Student: The target is the uncharacterized protein YdbC from Bacillus subtilis.

Target sequence: MLIKKMICEVDAANAEAFAKAQSQWEALSHISGFIKQAGGWRKTIDEPLTAEIISVWENREAYDHFMENEHDSIYEENDQKAVILSIEVTVYEEDKPFVHDLLHNPDIRYEPNWTVLKA

Starting minibinder: SLEKRRRIALRALEEGDPDFFARFVRKQLREAVEAGDRARFAELYAAIADGVETADVTLPGRRERFERILLLAALAVLSS

Folding the sequences together gives this model.
Amino acid sequence: MLIKKMICEVDAANAEAFAKAQSQWEALSHISGFIKQAGGWRKTIDEPLTAEIISVWENREAYDHFMENEHDSIYEENDQKAVILSIEVTVYEEDKPFVHDLLHNPDIRYEPNWTVLKA
Amino acid sequence: SLEKRRRIALRALEEGDPDFFARFVRKQLREAVEAGDRARFAELYAAIADGVETADVTLPGRRERFERILLLAALAVLSS
């Protein structure tokens, strides 16, 4: 499976706006090869706040096709870019048995509204 | 279109996704080489290089990293 890990730094003043934008990825549920997405805030008290989002894809081809053809229409509508101080993306392959632990990280306070499942 | 491909590459730079950037750029340039289309290769490279140069990024080191990835991708495609 292909894992996309997104790490975003967000000022506390923008946390509500970021969370609202991140909750608007429901269109992912219908994208070919998408499996699931979840995320939340790191359990640190430091500023800026750090959000971690994990998305899981069947394979690299499905992820690349989505990023080439479908991502920008969702991203531009969500106005998410305006409230992010910095973003870093890591993409890697992971075996199916280990995916559960990636989505149940004890250091993350998960936001239920950021969860998207394959329809 | 050439502008669509420039925007896709630029977004990867802005998000800090060098792996997708490298795969996407290498794919675009290799397709031009396989078609024997030297003009398309040059136009794609120039459009992506312009996007990297003019990108609104806060970390200058990120721009230099993506410039190197673009150059290395082009060299790898031409040397294969």

Every structure and binding outcome here is computed rather than measured.

What happens in the first step, the binder mutation D17M?

Tutor: D17, in a binder loop, hydrogen-bonds to the target's Y63 and rests against its V89. The mutant scores below the starting design, which remains our template. No reliable bound pose emerges, but methionine cannot supply the same hydrogen bond, a plausible cost.

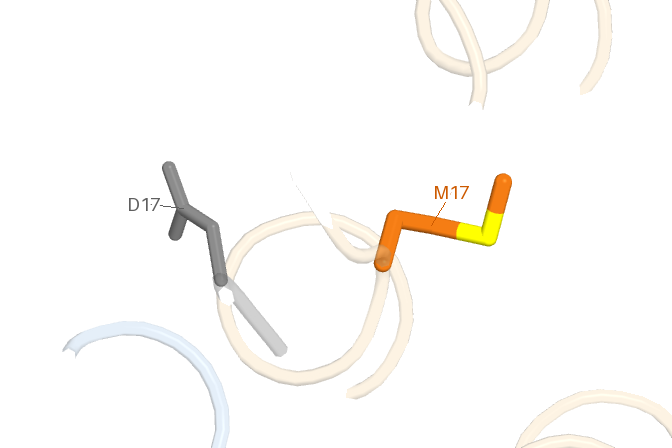
D17M, with the old binder overlaid on the new pose, the old side chain gray and the new orange; target residues, blue when drawn, are out of range here. In every panel, a dashed line is a polar contact in that particular model; the text counts only contacts that most of the models share.

Student: What about D19Y+F24V?

Tutor: Both lie in binder helix 2, where D19 grazes the target's V91 and F24 leans on its E68. Predicted affinity is about unchanged, and the template stays. The mutant's placement is uncertain, and the two effects cannot be separated.

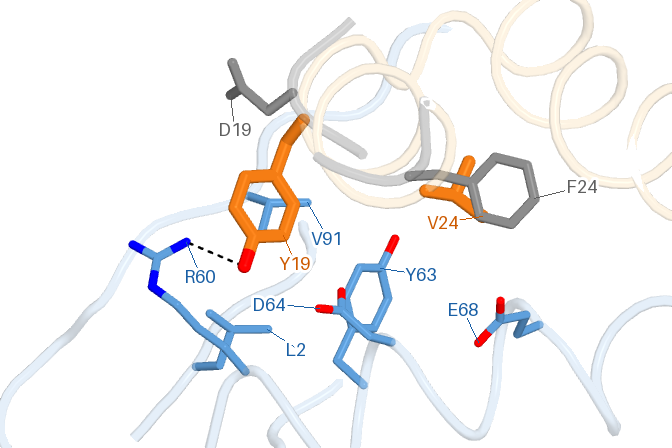
D19Y+F24V, with target residues including R60, D64, E68 and V91.

Student: And E14Q?

Tutor: E14, in binder helix 1, forms a salt bridge with the target's K81. This scores level with the template and is not kept. Its contacts are unresolved, but glutamine preserves size and polarity, so the charge itself may matter little.

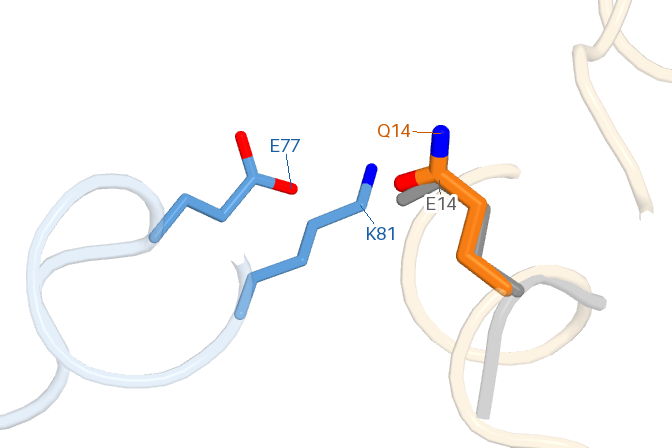
E14Q, with the target's E77 and K81.

Student: How does E14V+D17M+F24W fare?

Tutor: The original residues meet the target at K81, at Y63 and V89, and at E68, respectively. The combination is computed to be unfavorable and is dropped, with no dependable pose to inspect. D17M already hurts alone and could account for this, though the others may contribute.

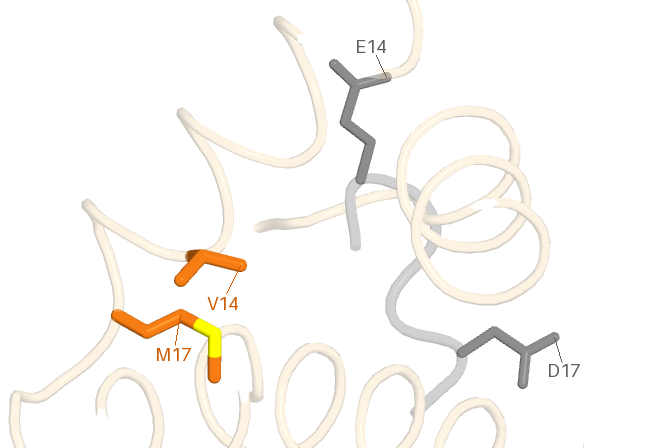
D17M and E14V, with the old binder overlaid on the new pose and no target residue near enough to draw.

Student: What does E14W do alone?

Tutor: It again replaces the partner of the target's K81. Predicted affinity falls, so E14 stays. The pose is uncertain, but since glutamine is tolerated, tryptophan's bulk or hydrophobicity is a likelier cause than the missing charge.

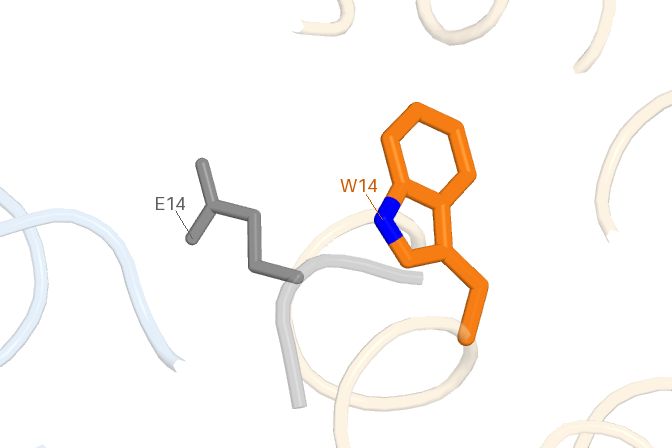
E14W, with the old binder overlaid on the new pose and no target residue in range.

Student: What comes of R5E+D17N?

Tutor: R5, in binder helix 1, has no lasting target contact, while D17 meets the target's Y63 and V89. The pair scores above the template and replaces it. E5 stays out of contact, and N17 keeps both interactions, as an amide can still hydrogen-bond. Nearby, binder E15 gains a hydrogen bond to target H71, and binder D19 forms a salt bridge with target R60 and settles against V91. Removing a charge between these two acidic residues may help position them, though this step cannot credit either mutation alone.

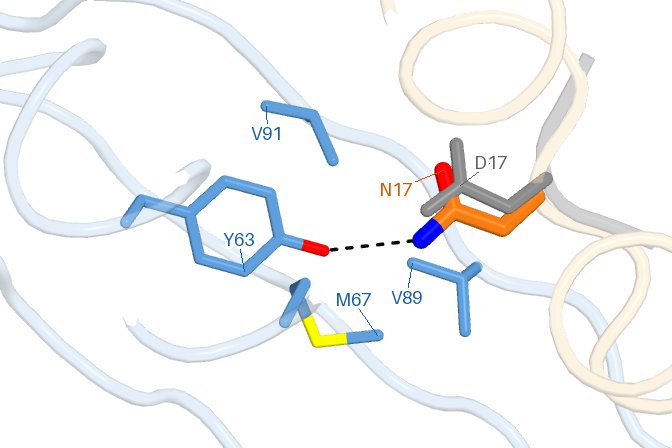
D17N, with the target's Y63, M67, V89 and V91.

Student: What about E5S+N17D+L59R?

Tutor: Of these binder residues, only N17 steadily touches the target, at Y63 and V89; E5 and the loop residue L59 do not. Predicted affinity falls, leaving the template in place. D17 keeps those contacts, S5 makes none, and R59 hydrogen-bonds to target S86. However, the binder loses E15's bond to H71, D19's bridge to R60 and a backbone hydrogen bond from its G16 to target V89. Those losses may outweigh the gain.

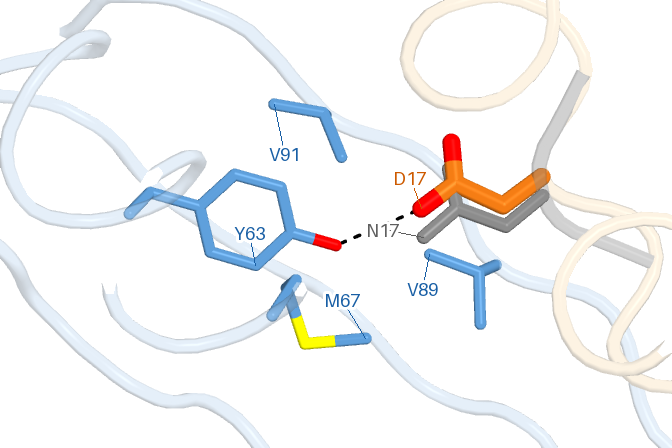
N17D, with the target's Y63, M67, V89 and V91.

Student: And R23Y+R62W?

Tutor: R23, in binder helix 2, forms a salt bridge with target D64 while lying against the like-charged R60. R62, in helix 4, pairs with target E88 and hydrogen-bonds to the backbone of I87. The mutant scores far below the template and is discarded. It has no convincing pose, but aromatic rings cannot replace either salt bridge, so one or both arginines probably anchor the binder.

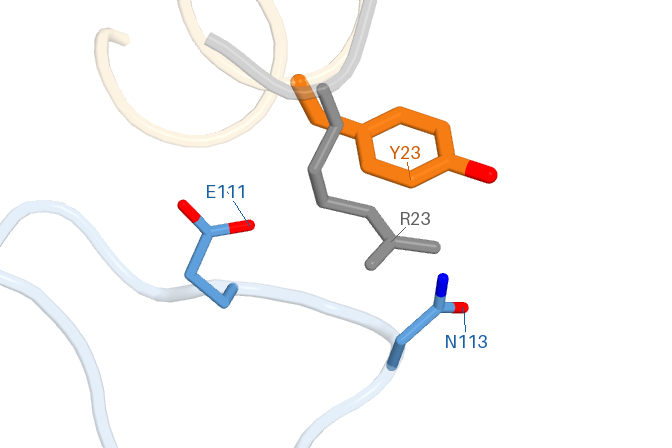
R23Y, with the old binder overlaid on the new pose and the target's E111 and N113 drawn.

Student: What does N17D do by itself?

Tutor: It puts a charge back on the residue touching the target's Y63 and V89. That is computed to be unfavorable, so the template keeps N17. D17 holds both contacts, and binder R7 gains a salt bridge to target D72, but binder R11 no longer rests on D72. The links from binder E15 to H71 and from D19 to R60 also vanish again. Asparagine is preferred in this background, apparently through its effect on its neighbors.

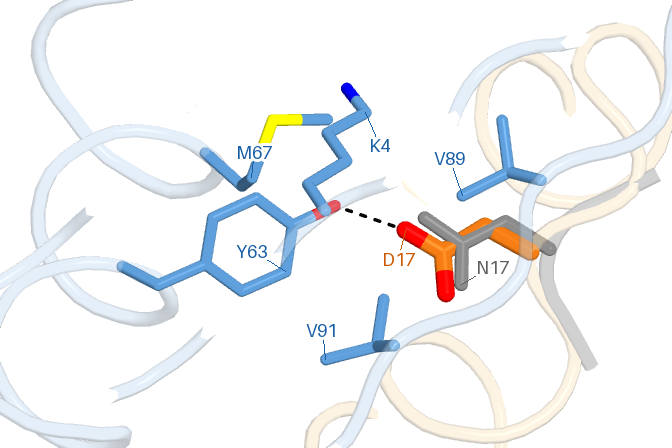
N17D, with the target's K4, Y63, M67, V89 and V91.

Student: How about N17D+P18E+L59R?

Tutor: Binder N17 meets target Y63 and V89, P18 at the start of helix 2 just brushes V89, and L59 has no stable partner. Predicted affinity rises, making this the new template. D17 retains its contacts, E18 has no steady ones, and R59 hydrogen-bonds to target S86 and pairs with E88. Binder R7 gains the bridge to D72, while the binder's E15, G16 and R65 lose their links to H71, V89 and E88, respectively.

The unfavorable E5S+N17D+L59R differs from this only at positions 5 and 18, so gaining E18, keeping E5 or both must matter. Neither holds the target directly; altered loop geometry or overall charge might be responsible.

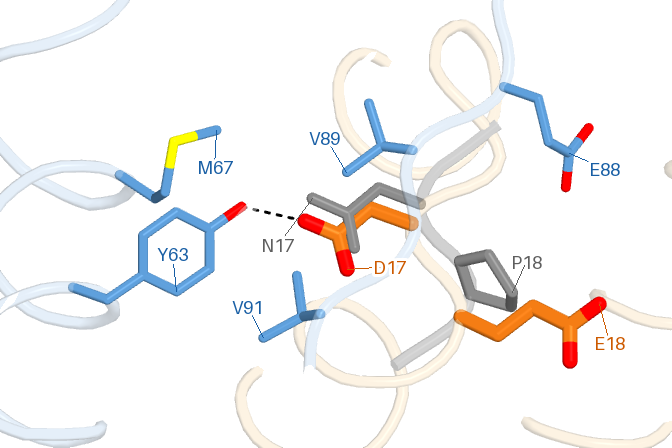
N17D and P18E, with the target's Y63, M67, E88, V89 and V91.

Student: What follows from G51A+D56N?

Tutor: Neither G51, in binder helix 3, nor D56, in a loop, has a steady target contact. The pair scores slightly above the template and is carried forward. The new residues make none either. Alanine generally stabilizes helices better than glycine, but that is only a possible reason for this small, shared gain.

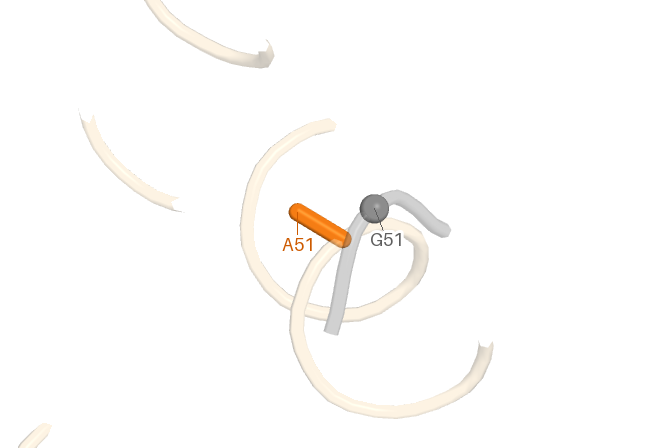
G51A, with no target residue close enough to draw.

Student: And A49S?

Tutor: A49 also sits in binder helix 3 without engaging the target. Predicted affinity hardly moves, so alanine stays. S49 finds no partner either. Binder R59's hydrogen bond to target S86, which comes and goes between models, shows up here without evident benefit.

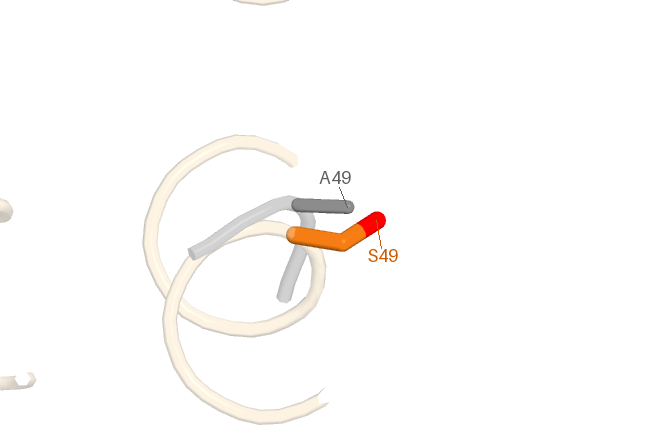
A49S, with no target residue in range.

Student: What happens with R59K+R62A?

Tutor: In the template, both arginines form salt bridges with target E88, and R62 also bonds to the backbone of I87. The change is computed to be unfavorable and is not adopted. K59 lies against E88 and keeps its bridge, but A62 loses both contacts. Binder Q28 gains a hydrogen bond to target E68, while binder R11 comes away from H71. Losing R62's reach and charge is the likelier cause, although it is not isolated.

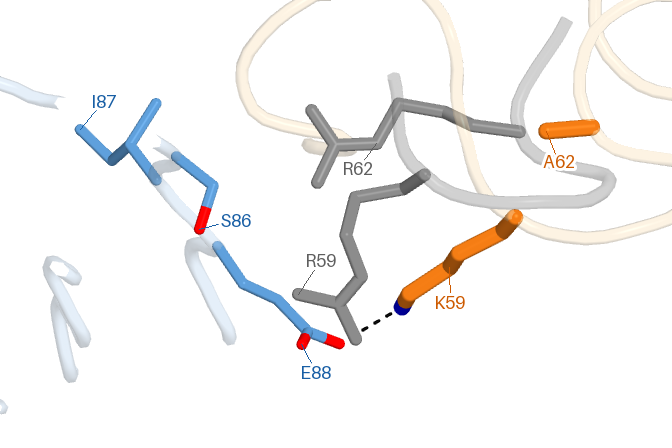
R59K+R62A, with the target's S86, I87 and E88.

Student: How does F20Y+V33I turn out?

Tutor: Both are in binder helix 2, where F20 nestles against the target's D64, M67 and E68, and V33 has no regular contact. This scores below the template, which is retained. Y20 lies against target Y63, D64 and M67 and hydrogen-bonds to E68's backbone; I33 stays uninvolved. Binder Q28 and R59 gain hydrogen bonds to E68 and the I87 backbone, respectively. Yet binder R11 loses its packing against M67, and R62 releases both I87 and E88. Accommodating the hydroxyl may shift the binder at the expense of better contacts, though V33I could contribute.

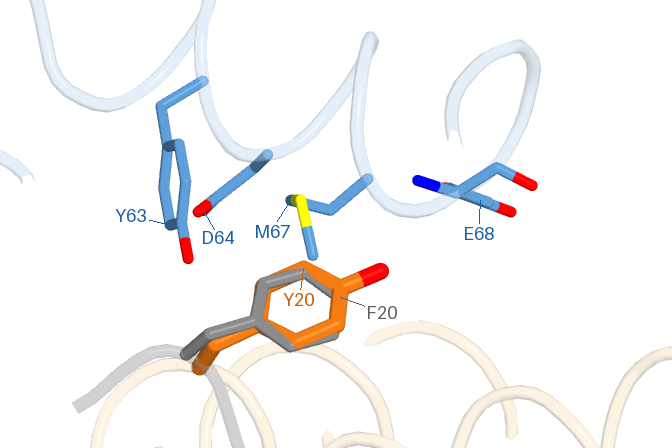
F20Y, with the target's Y63, D64, M67 and E68.

Student: What about L10R?

Tutor: L10, in binder helix 1, makes no persistent target contact. Predicted affinity rises, and the mutant becomes the template. R10 has no steady partner either, so contacts do not explain the gain. Longer-range attraction to the target's acidic residues is one possibility.

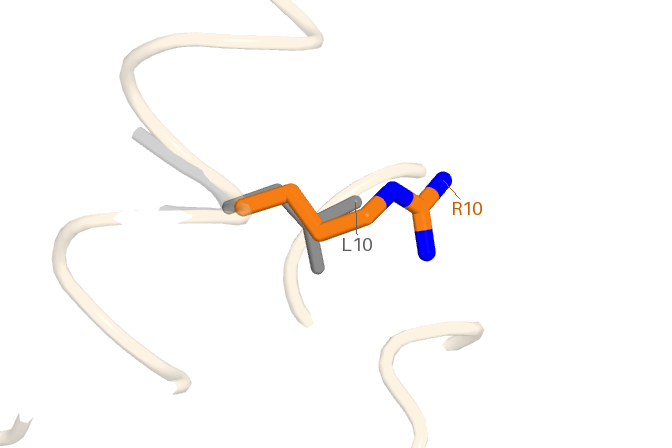
L10R, with no target residue near enough to draw.

Student: Which design is best overall?

Tutor: That one, carrying R5E+L10R+P18E+G51A+D56N+L59R, with position 17 back to aspartate. It scores far above the start, and its predicted interface is moderately confident.

Final sequence: SLEKERRIARRALEEGDEDFFARFVRKQLREAVEAGDRARFAELYAAIADAVETANVTRPGRRERFERILLLAALAVLSS

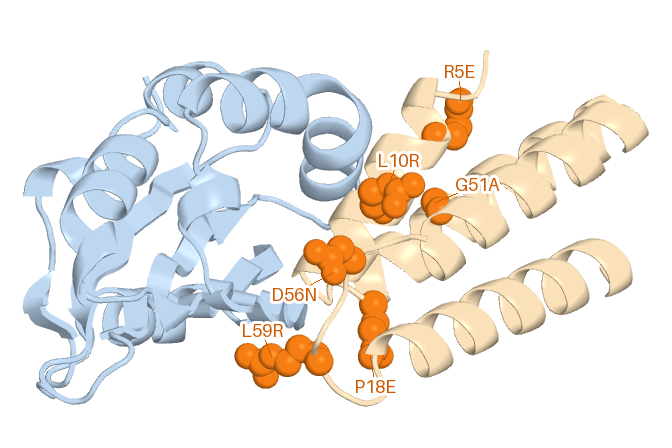
The final complex, with the target pale blue, the binder pale orange and side chains that differ from the start as orange spheres.

Student: So what does this target want from a binder?

Tutor: The predictions favor positive side chains facing its acidic residues: binder R7 and R11 at D72, R23 at D64, K27 at E68, and R62 at E88, with R59 reaching nearby S86. Binder F20 supplies aromatic packing around target M67, with I8 and F24 against E68. Acidic binder residues E14 and D19 meet K81 and R60, though neutral glutamine also serves at 14, and E15 lies along the target strand at I87 and V89. Several of these roles rest on modelled contacts alone.

Position 17 suits a small hydrogen-bonding partner for target Y63: asparagine wins the direct comparison, but aspartate works in the best combination. Changes away from the contacts can also raise predicted affinity. The predictions discourage methionine at 17 and tryptophan at 14 and, judging only from paired mutations, tyrosine at 20 or giving up the arginines at 23 and 62.